A lysine on one of the target's helices sits where both chains of an antibody Fv meet it. The target is a plasmid stabilization protein from the Bacteroidota/Chlorobiota group, possibly a single domain of it. Every structure and binding outcome here comes from computation, not experiment.

Target: MKIQLTKTFIDRLNKLVDFIAEDKPTTARKFKVDILNRINKLNKMYYRNRKSIHFNDDNIRELIFKGFKIIYKVYLKEKKIVIFAILKYEENVS

Starting design: VH: QVQLQQSGAEVMKPGASVKISCKGTGYNFAISSMEWVKQRPGHGLERIGEIEPFDGETNYNEKFRGKATFTADKSSKTAYMQLSSLTSEDSAVYYCARKNFELEALDYWGQGTSVTVSS VL: DVLMTQTPLSLPVSLGDQASISCRSSQSLYDEYLGTFLEWYLQKPGQSPKLLIYKVSNRASGVPDRFSGSGSGTDFTLKISRVEAEDLGVYYCFQSTHKPYTFGGGTKLEIK

Predicted structure:
Amino acid sequence: MKIQLTKTFIDRLNKLVDFIAEDKPTTARKFKVDILNRINKLNKMYYRNRKSIHFNDDNIRELIFKGFKIIYKVYLKEKKIVIFAILKYEENVS
Amino acid sequence: QVQLQQSGAEVMKPGASVKISCKGTGYNFAISSMEWVKQRPGHGLERIGEIEPFDGETNYNEKFRGKATFTADKSSKTAYMQLSSLTSEDSAVYYCARKNFELEALDYWGQGTSVTVSS
Amino acid sequence: DVLMTQTPLSLPVSLGDQASISCRSSQSLYDEYLGTFLEWYLQKPGQSPKLLIYKVSNRASGVPDRFSGSGSGTDFTLKISRVEAEDLGVYYCFQSTHKPYTFGGGTKLEIK
Repeated sequence: MKIQLTKTFIDRLNKLVDFIAEDKPTTARKFKVDILNRINKLNKMYYRNRKSIHFNDDNIRELIFKGFKIIYKVYLKEKKIVIFAILKYEENVS
Repeated sequence: QVQLQQSGAEVMKPGASVKISCKGTGYNFAISSMEWVKQRPGHGLERIGEIEPFDGETNYNEKFRGKATFTADKSSKTAYMQLSSLTSEDSAVYYCARKNFELEALDYWGQGTSVTVSS
Repeated sequence: DVLMTQTPLSLPVSLGDQASISCRSSQSLYDEYLGTFLEWYLQKPGQSPKLLIYKVSNRASGVPDRFSGSGSGTDFTLKISRVEAEDLGVYYCFQSTHKPYTFGGGTKLEIK
């Protein structure tokens, strides 16, 4: 499976990394590496993560990692995964 | 089939506000950014900014900060742009355009909404 | 902001001629993670813009193969191998590598 990172995902990730780096630069670098390494594991286990509650599409999945939600879409025919969002993970209790 | 339908032409007085709508159908509205583009005669195309309907996150060209405000309603599949404190410089055709999720390019455009500001 | 300079401003051609439009950016449009985001749009008279080329050289769906894009860094070119009457309009390049994303000033393709 080929993994594509979108501009939106990279922009959001870099904003998070920059925010952490203001006080904890080593932690920020580790965070970025850890996120990207976890994303690379999606190459083989892309359906094991939950369906996104934000979309009516079984191919849009959410990876929860380190308090963040990473949202991606699986294109099985094209053998591609598109990572398009990262946001703070919060339970919807309303 | 993908379709972007914008609201009709507006004739406005200086100092007023106007809200332009853009309804996007035939695709997953929530995951594709909606971009807004201004075109004045003789000035070509100018990107105003974008909204991500998924969570409402916006990005504006600094030139338009305070002038344009984007919102989106996922349930009605409609994006909105409000222009405030209108002047003659705001007289233009305004386009919405979908950023294709995979191409990351503006592959479908609305028909345009003409805004005319006259005294 | 990234300045996008298109030349020529106006390009009169005869039907069947080759046309070439240049787009130059004030800084490199290459990103080491994402690649290069340079697009070409055509706005025919009285119509909305239409995507022709994305990521420098990829034709959008339904775009004839007489259109080709090329370039890298700061220099980009759109070529039309055999101009047809339906190709009339204003061509815009657009960069979406660096915020704010910016259009070129446009090139009007007109038939002599």

Numbering is sequential along each chain, and residues without a heavy-chain or light-chain label belong to the target. The lysine, Lys7, touches heavy-chain Glu104 and light-chain Leu34, Phe37 and Ser96. Arg12 and Lys15 pair with heavy-chain acids, while heavy-chain hydrophobic residues cover Phe55, Val82 and Phe84. The starting design is the first working design.

Changing light-chain lysine 55 to histidine is predicted to leave binding about the same. This CDR-L2 lysine only grazes Gln4 and the histidine finds no lasting partner, so little seems to be at stake.

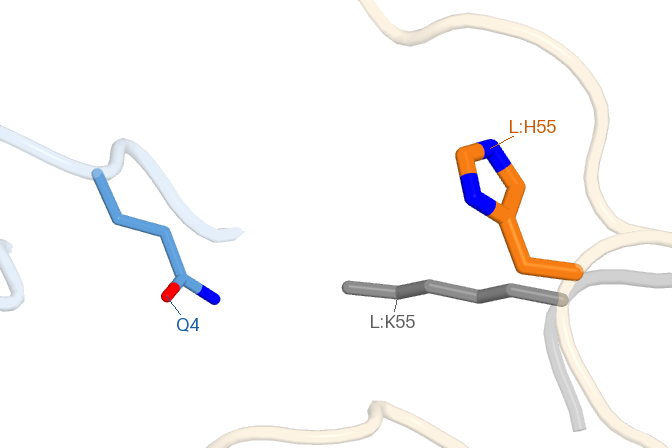
Light-chain lysine 55 to histidine near Gln4, with the old side chain gray, the new one orange and target residues blue. In every panel, a dashed line is a polar contact in that particular model; the text follows the consensus of the predictions, so the two can differ.

Heavy-chain phenylalanine 54 to methionine makes no clear difference to predicted binding. The CDR-H2 ring lies against His54, Phe55, Ile71 and Leu87, whereas methionine keeps only Leu87. A new hydrogen bond from light-chain Tyr101 to Asp11 may offset the loss.

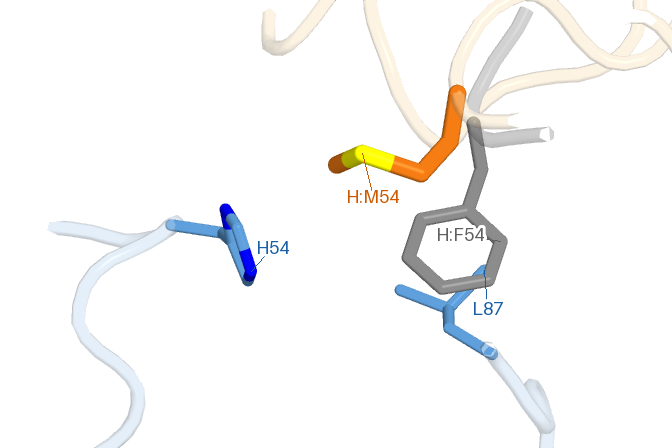
Heavy-chain phenylalanine 54 to methionine beside His54 and Leu87, with the old binder laid onto the new pose.

Replacing heavy-chain phenylalanine 101 with isoleucine is predicted to improve binding. The CDR-H3 ring spans Lys73, Tyr75, Val82 and Phe84, while isoleucine touches just the hydrophobic Val82 and Phe84. A compact side chain may seat better on these strands. Heavy-chain Phe54 also trades His54 for Arg12 and Ala85. This becomes the working design.

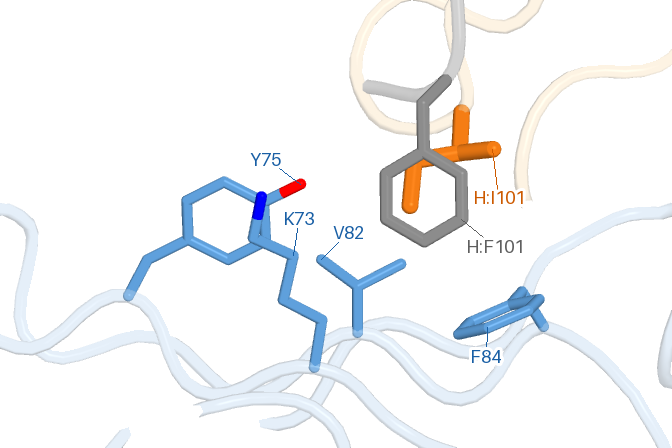
Heavy-chain phenylalanine 101 to isoleucine among Lys73, Tyr75, Val82 and Phe84.

With light-chain phenylalanine 37 changed to valine, predicted binding holds steady. The shorter CDR-L1 residue no longer reaches Lys7, and heavy-chain Glu104 loses a hydrogen bond to Gln4. Heavy-chain Glu52 gains one to Thr8, perhaps compensating. The working design keeps phenylalanine.

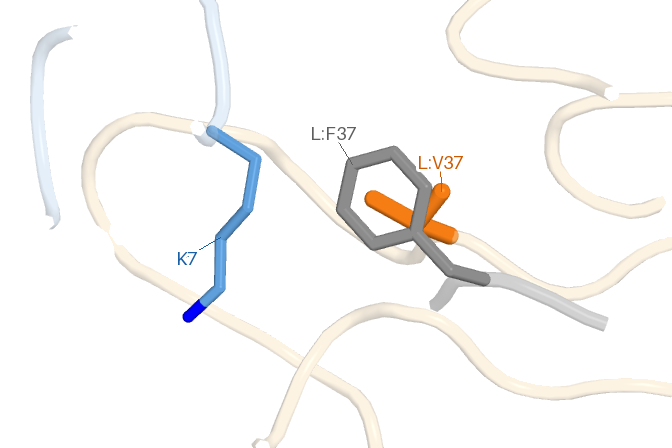
Light-chain phenylalanine 37 to valine beside Lys7.

Together, heavy-chain glutamate 104 to threonine and light-chain tyrosine 101 to lysine are predicted to impair binding severely. No reliable complex emerges. The CDR-H3 glutamate had hydrogen-bonded to Gln4 and the Lys7 backbone, while the CDR-L3 tyrosine only skimmed Lys7 and Asp11. Removing an acid and adding a base near Lys7 could each be costly, and this design cannot separate them.

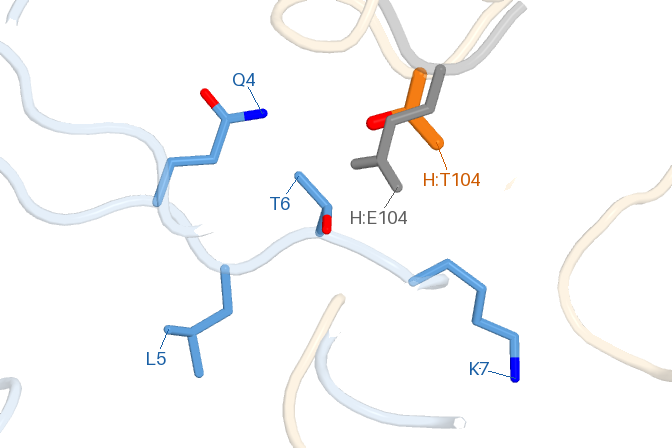
Heavy-chain glutamate 104 to threonine beside Gln4, Leu5, Thr6 and Lys7.

Light-chain leucine 34 to isoleucine has little predicted effect on binding. Leucine rests against Lys7 and Ile10 from CDR-L1, and its isomer retains only Lys7. The exact hydrophobic shape seems unimportant, and leucine stays.

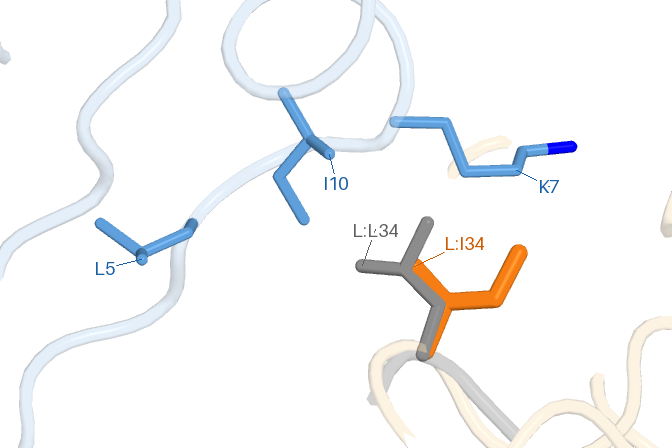
Light-chain leucine 34 to isoleucine near Leu5, Lys7 and Ile10.

Predicted binding is essentially unchanged by heavy-chain phenylalanine 54 to leucine. The ring now touches Arg12, Phe55 and Ala85, while leucine settles against His54, Phe55 and Leu87. Taken with methionine, this suggests that the patch accepts varied hydrophobic side chains. Phenylalanine remains.

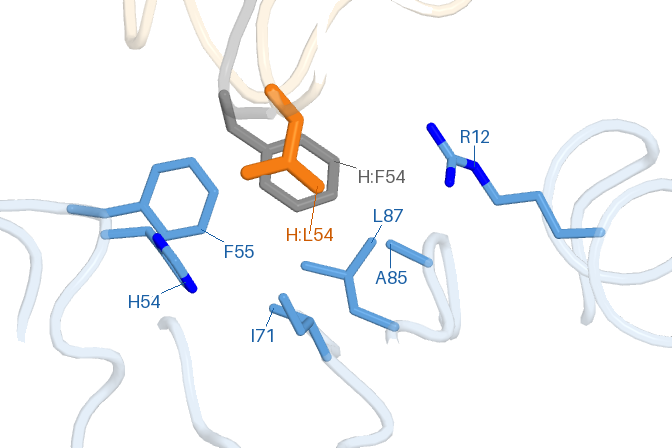
Heavy-chain phenylalanine 54 to leucine among Arg12, His54, Phe55, Ile71, Ala85 and Leu87.

A design combining heavy-chain isoleucine 101 to phenylalanine with heavy-chain glutamate 102 to alanine is predicted to impair binding. The ring regains Lys73 and Tyr75. Alanine preserves a backbone hydrogen bond to Gln4 but gives up the Lys80 salt bridge and the contact with Tyr75. Phenylalanine already ranked below isoleucine, so alanine's share is uncertain.

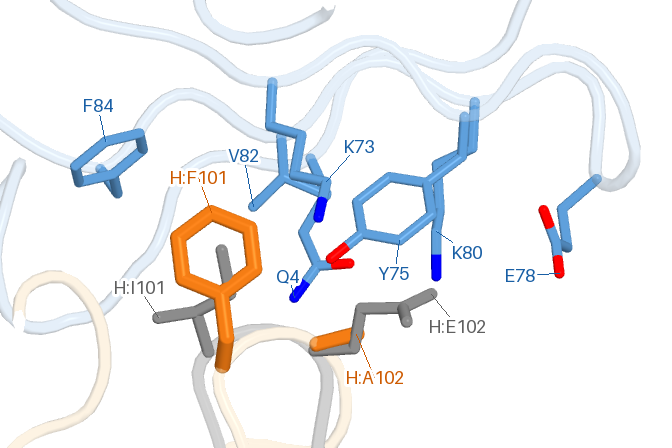
Heavy-chain isoleucine 101 to phenylalanine and glutamate 102 to alanine near Gln4, Tyr75, Lys80, Val82 and Phe84.

Heavy-chain asparagine 28 to phenylalanine is predicted to impair binding. The CDR-H1 asparagine brushes Phe55, Asp57 and Ile60, and the new ring leans on Phe55. These contacts do not explain the decline.

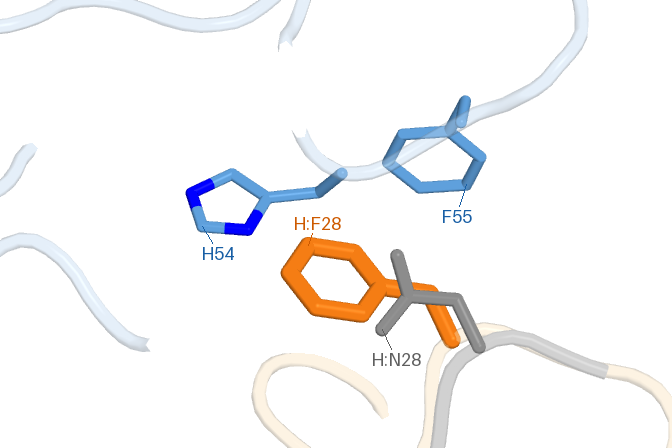
Heavy-chain asparagine 28 to phenylalanine near His54 and Phe55, with the old binder laid onto the new pose.

Pairing heavy-chain glutamate 57 to glycine with heavy-chain glutamate 102 to proline is expected to impair binding greatly. The complex cannot be placed with confidence. The first acid had formed salt bridges with Arg12 and Lys15, the second with Lys80. Both replacements remove charge and alter backbone flexibility, so either could be responsible.

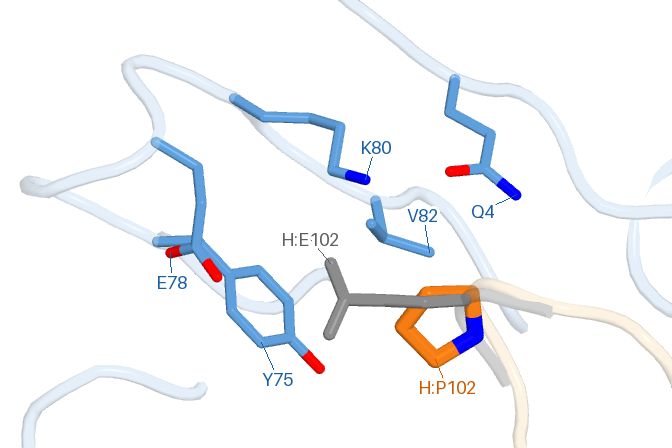
Heavy-chain glutamate 102 to proline near Gln4, Tyr75, Glu78, Lys80 and Val82, with the variant laid onto the earlier pose.

Heavy-chain isoleucine 31 to leucine, made alongside heavy-chain glutamate 104 to aspartate, is predicted to improve binding. The CDR-H1 leucine keeps Phe55 and Phe84. Aspartate drops the Gln4 hydrogen bond, retains its other contacts with Thr6 and Lys7, and adds a hydrogen bond from its own backbone to Lys7. The shorter acid may fit more snugly, though neither replacement is isolated. Both enter the working design.

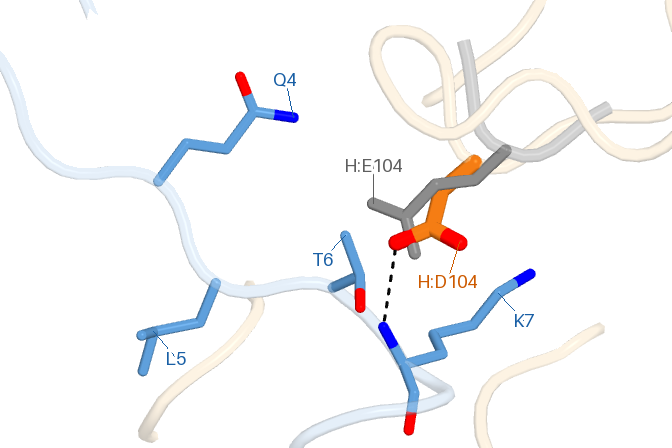
Heavy-chain glutamate 104 to aspartate beside Gln4, Leu5, Thr6 and Lys7.

Enlarging heavy-chain leucine 31 to tyrosine is predicted to impair binding. Tyrosine adds Ile60 to the Phe55 and Phe84 contacts, but heavy-chain Ile101 loses Val82 and heavy-chain Phe54 loses Arg12. The bulkier ring may push its neighbours off the target.

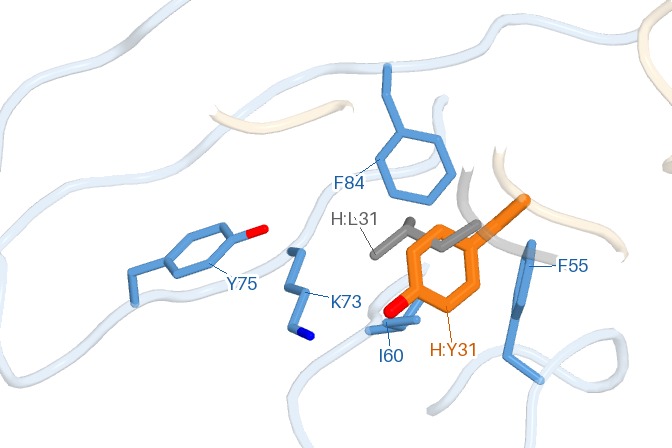
Heavy-chain leucine 31 to tyrosine among Phe55, Ile60, Lys73, Tyr75 and Phe84.

On its own, heavy-chain aspartate 104 to arginine is predicted to impair binding drastically. No dependable arrangement is found. Aspartate had nestled against Thr6 and hydrogen-bonded with Lys7, where a long, positive side chain probably brings both crowding and repulsion.

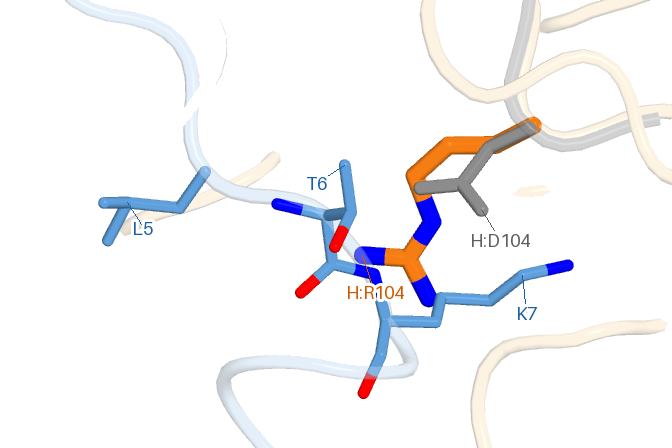
Heavy-chain aspartate 104 to arginine near Leu5, Thr6 and Lys7, with the variant laid onto the earlier pose.

Heavy-chain asparagine 59 to proline is predicted to be neutral for binding. This CDR-H2 asparagine hardly reaches Lys15 and proline makes no persistent contact, so there is apparently little to lose. Asparagine is retained.

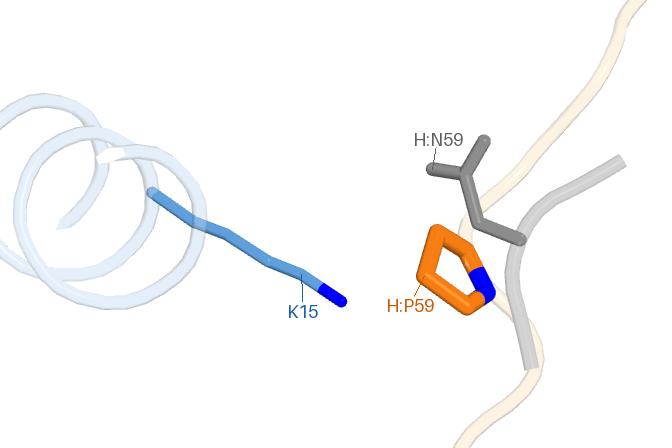
Heavy-chain asparagine 59 to proline near Lys15.

Turning heavy-chain glutamate 57 to tryptophan is predicted to improve binding. Glutamate touches Arg12 and forms a salt bridge with Lys15, whereas the indole spreads across Thr8, Asp11, Arg12 and Lys15. Heavy-chain Glu50 gains a hydrogen bond to Thr8, and heavy-chain Asn59 bonds to Asp11 and Lys15, although light-chain Tyr101 releases Asp11. Covering the carbon-rich stems of these helix residues seems to outweigh the lost salt bridge. Tryptophan joins the working design.

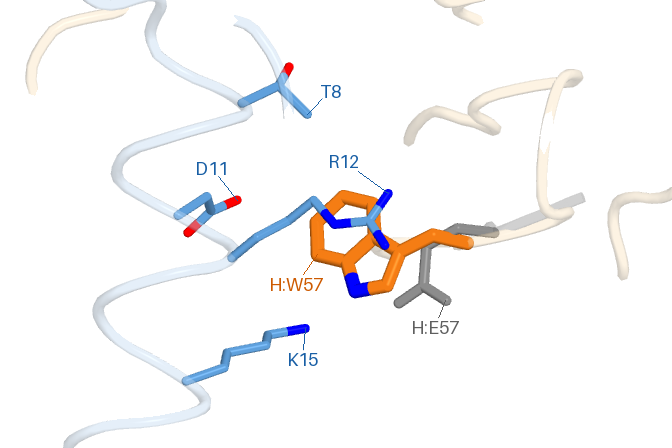
Heavy-chain glutamate 57 to tryptophan against Thr8, Asp11, Arg12 and Lys15.

In this new background, light-chain leucine 34 to isoleucine leaves predicted binding much as it was. Leucine touches Leu5, Lys7 and Ile10, and isoleucine only Ile10. The position again looks tolerant, and leucine stays.

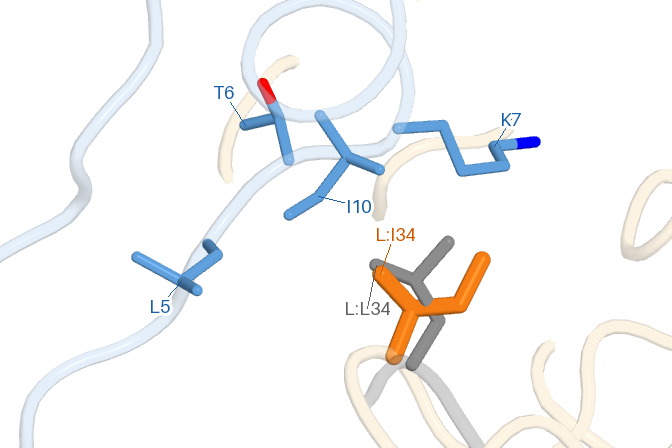
Light-chain leucine 34 to isoleucine near Leu5, Thr6, Lys7 and Ile10.

Heavy-chain alanine 30 to proline plus heavy-chain glutamate 102 to leucine is predicted to impair binding sharply. The pose shifts, and the CDR-H1 proline loses alanine's contact with Phe55. Leucine abandons Gln4, Tyr75 and Lys80 for Lys73, Val82 and Phe84, while heavy-chain Leu31 leaves Phe84. Leucine may be competing for an occupied hydrophobic patch, but proline could also drive the shift.

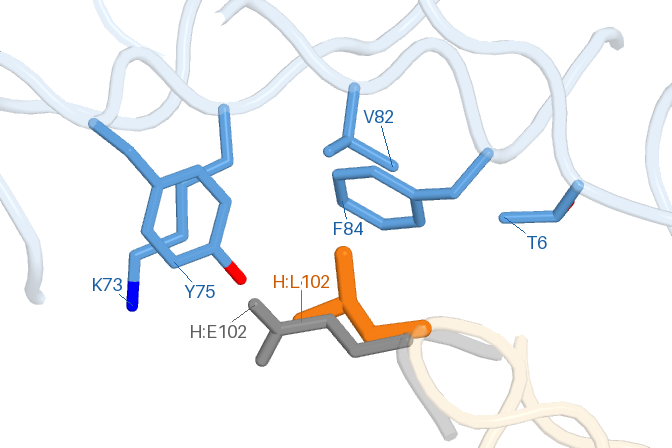
Heavy-chain glutamate 102 to leucine near Thr6, Lys73, Tyr75, Val82 and Phe84, with the old binder laid onto the new pose.

The best design overall carries heavy-chain Leu31, Trp57, Ile101 and Asp104, with the light chain unchanged. Its modelled interface is confident, and it is predicted to bind far better than the starting design.

Final design: VH: QVQLQQSGAEVMKPGASVKISCKGTGYNFALSSMEWVKQRPGHGLERIGEIEPFDGWTNYNEKFRGKATFTADKSSKTAYMQLSSLTSEDSAVYYCARKNIELDALDYWGQGTSVTVSS VL: DVLMTQTPLSLPVSLGDQASISCRSSQSLYDEYLGTFLEWYLQKPGQSPKLLIYKVSNRASGVPDRFSGSGSGTDFTLKISRVEAEDLGVYYCFQSTHKPYTFGGGTKLEIK

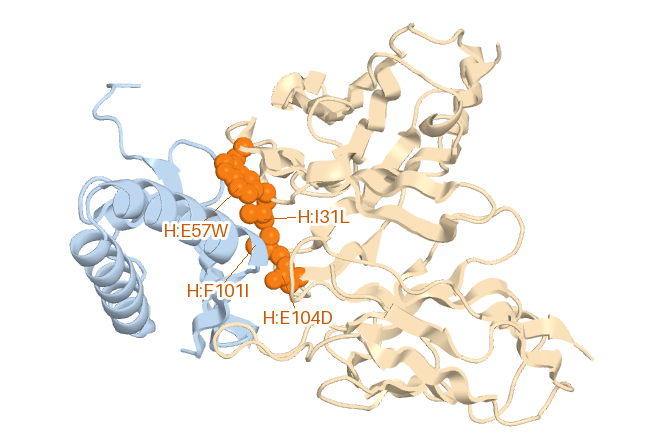
The whole final complex, with the target pale blue, the binder pale orange and side chains that differ from the start as orange spheres.

Against this target, the predictions favor an acid beside Lys7, with aspartate at heavy-chain 104 in the best design, and a broad aromatic at heavy-chain 57 across the helix face. Heavy-chain Glu52 and Asp55 supply salt bridges to Arg12. Over Phe55, Val82 and Phe84, the preference is for compact aliphatic residues at heavy-chain 31 and 101. Glutamate at heavy-chain 102, paired with Lys80, looks worth keeping, although it was never replaced alone. Heavy-chain 54 and light-chain 34 accept other hydrophobic residues. The predictions argue against arginine at heavy-chain 104 and against aromatic rings at heavy-chain 28, 31 and 101, even where a ring touches more of the target.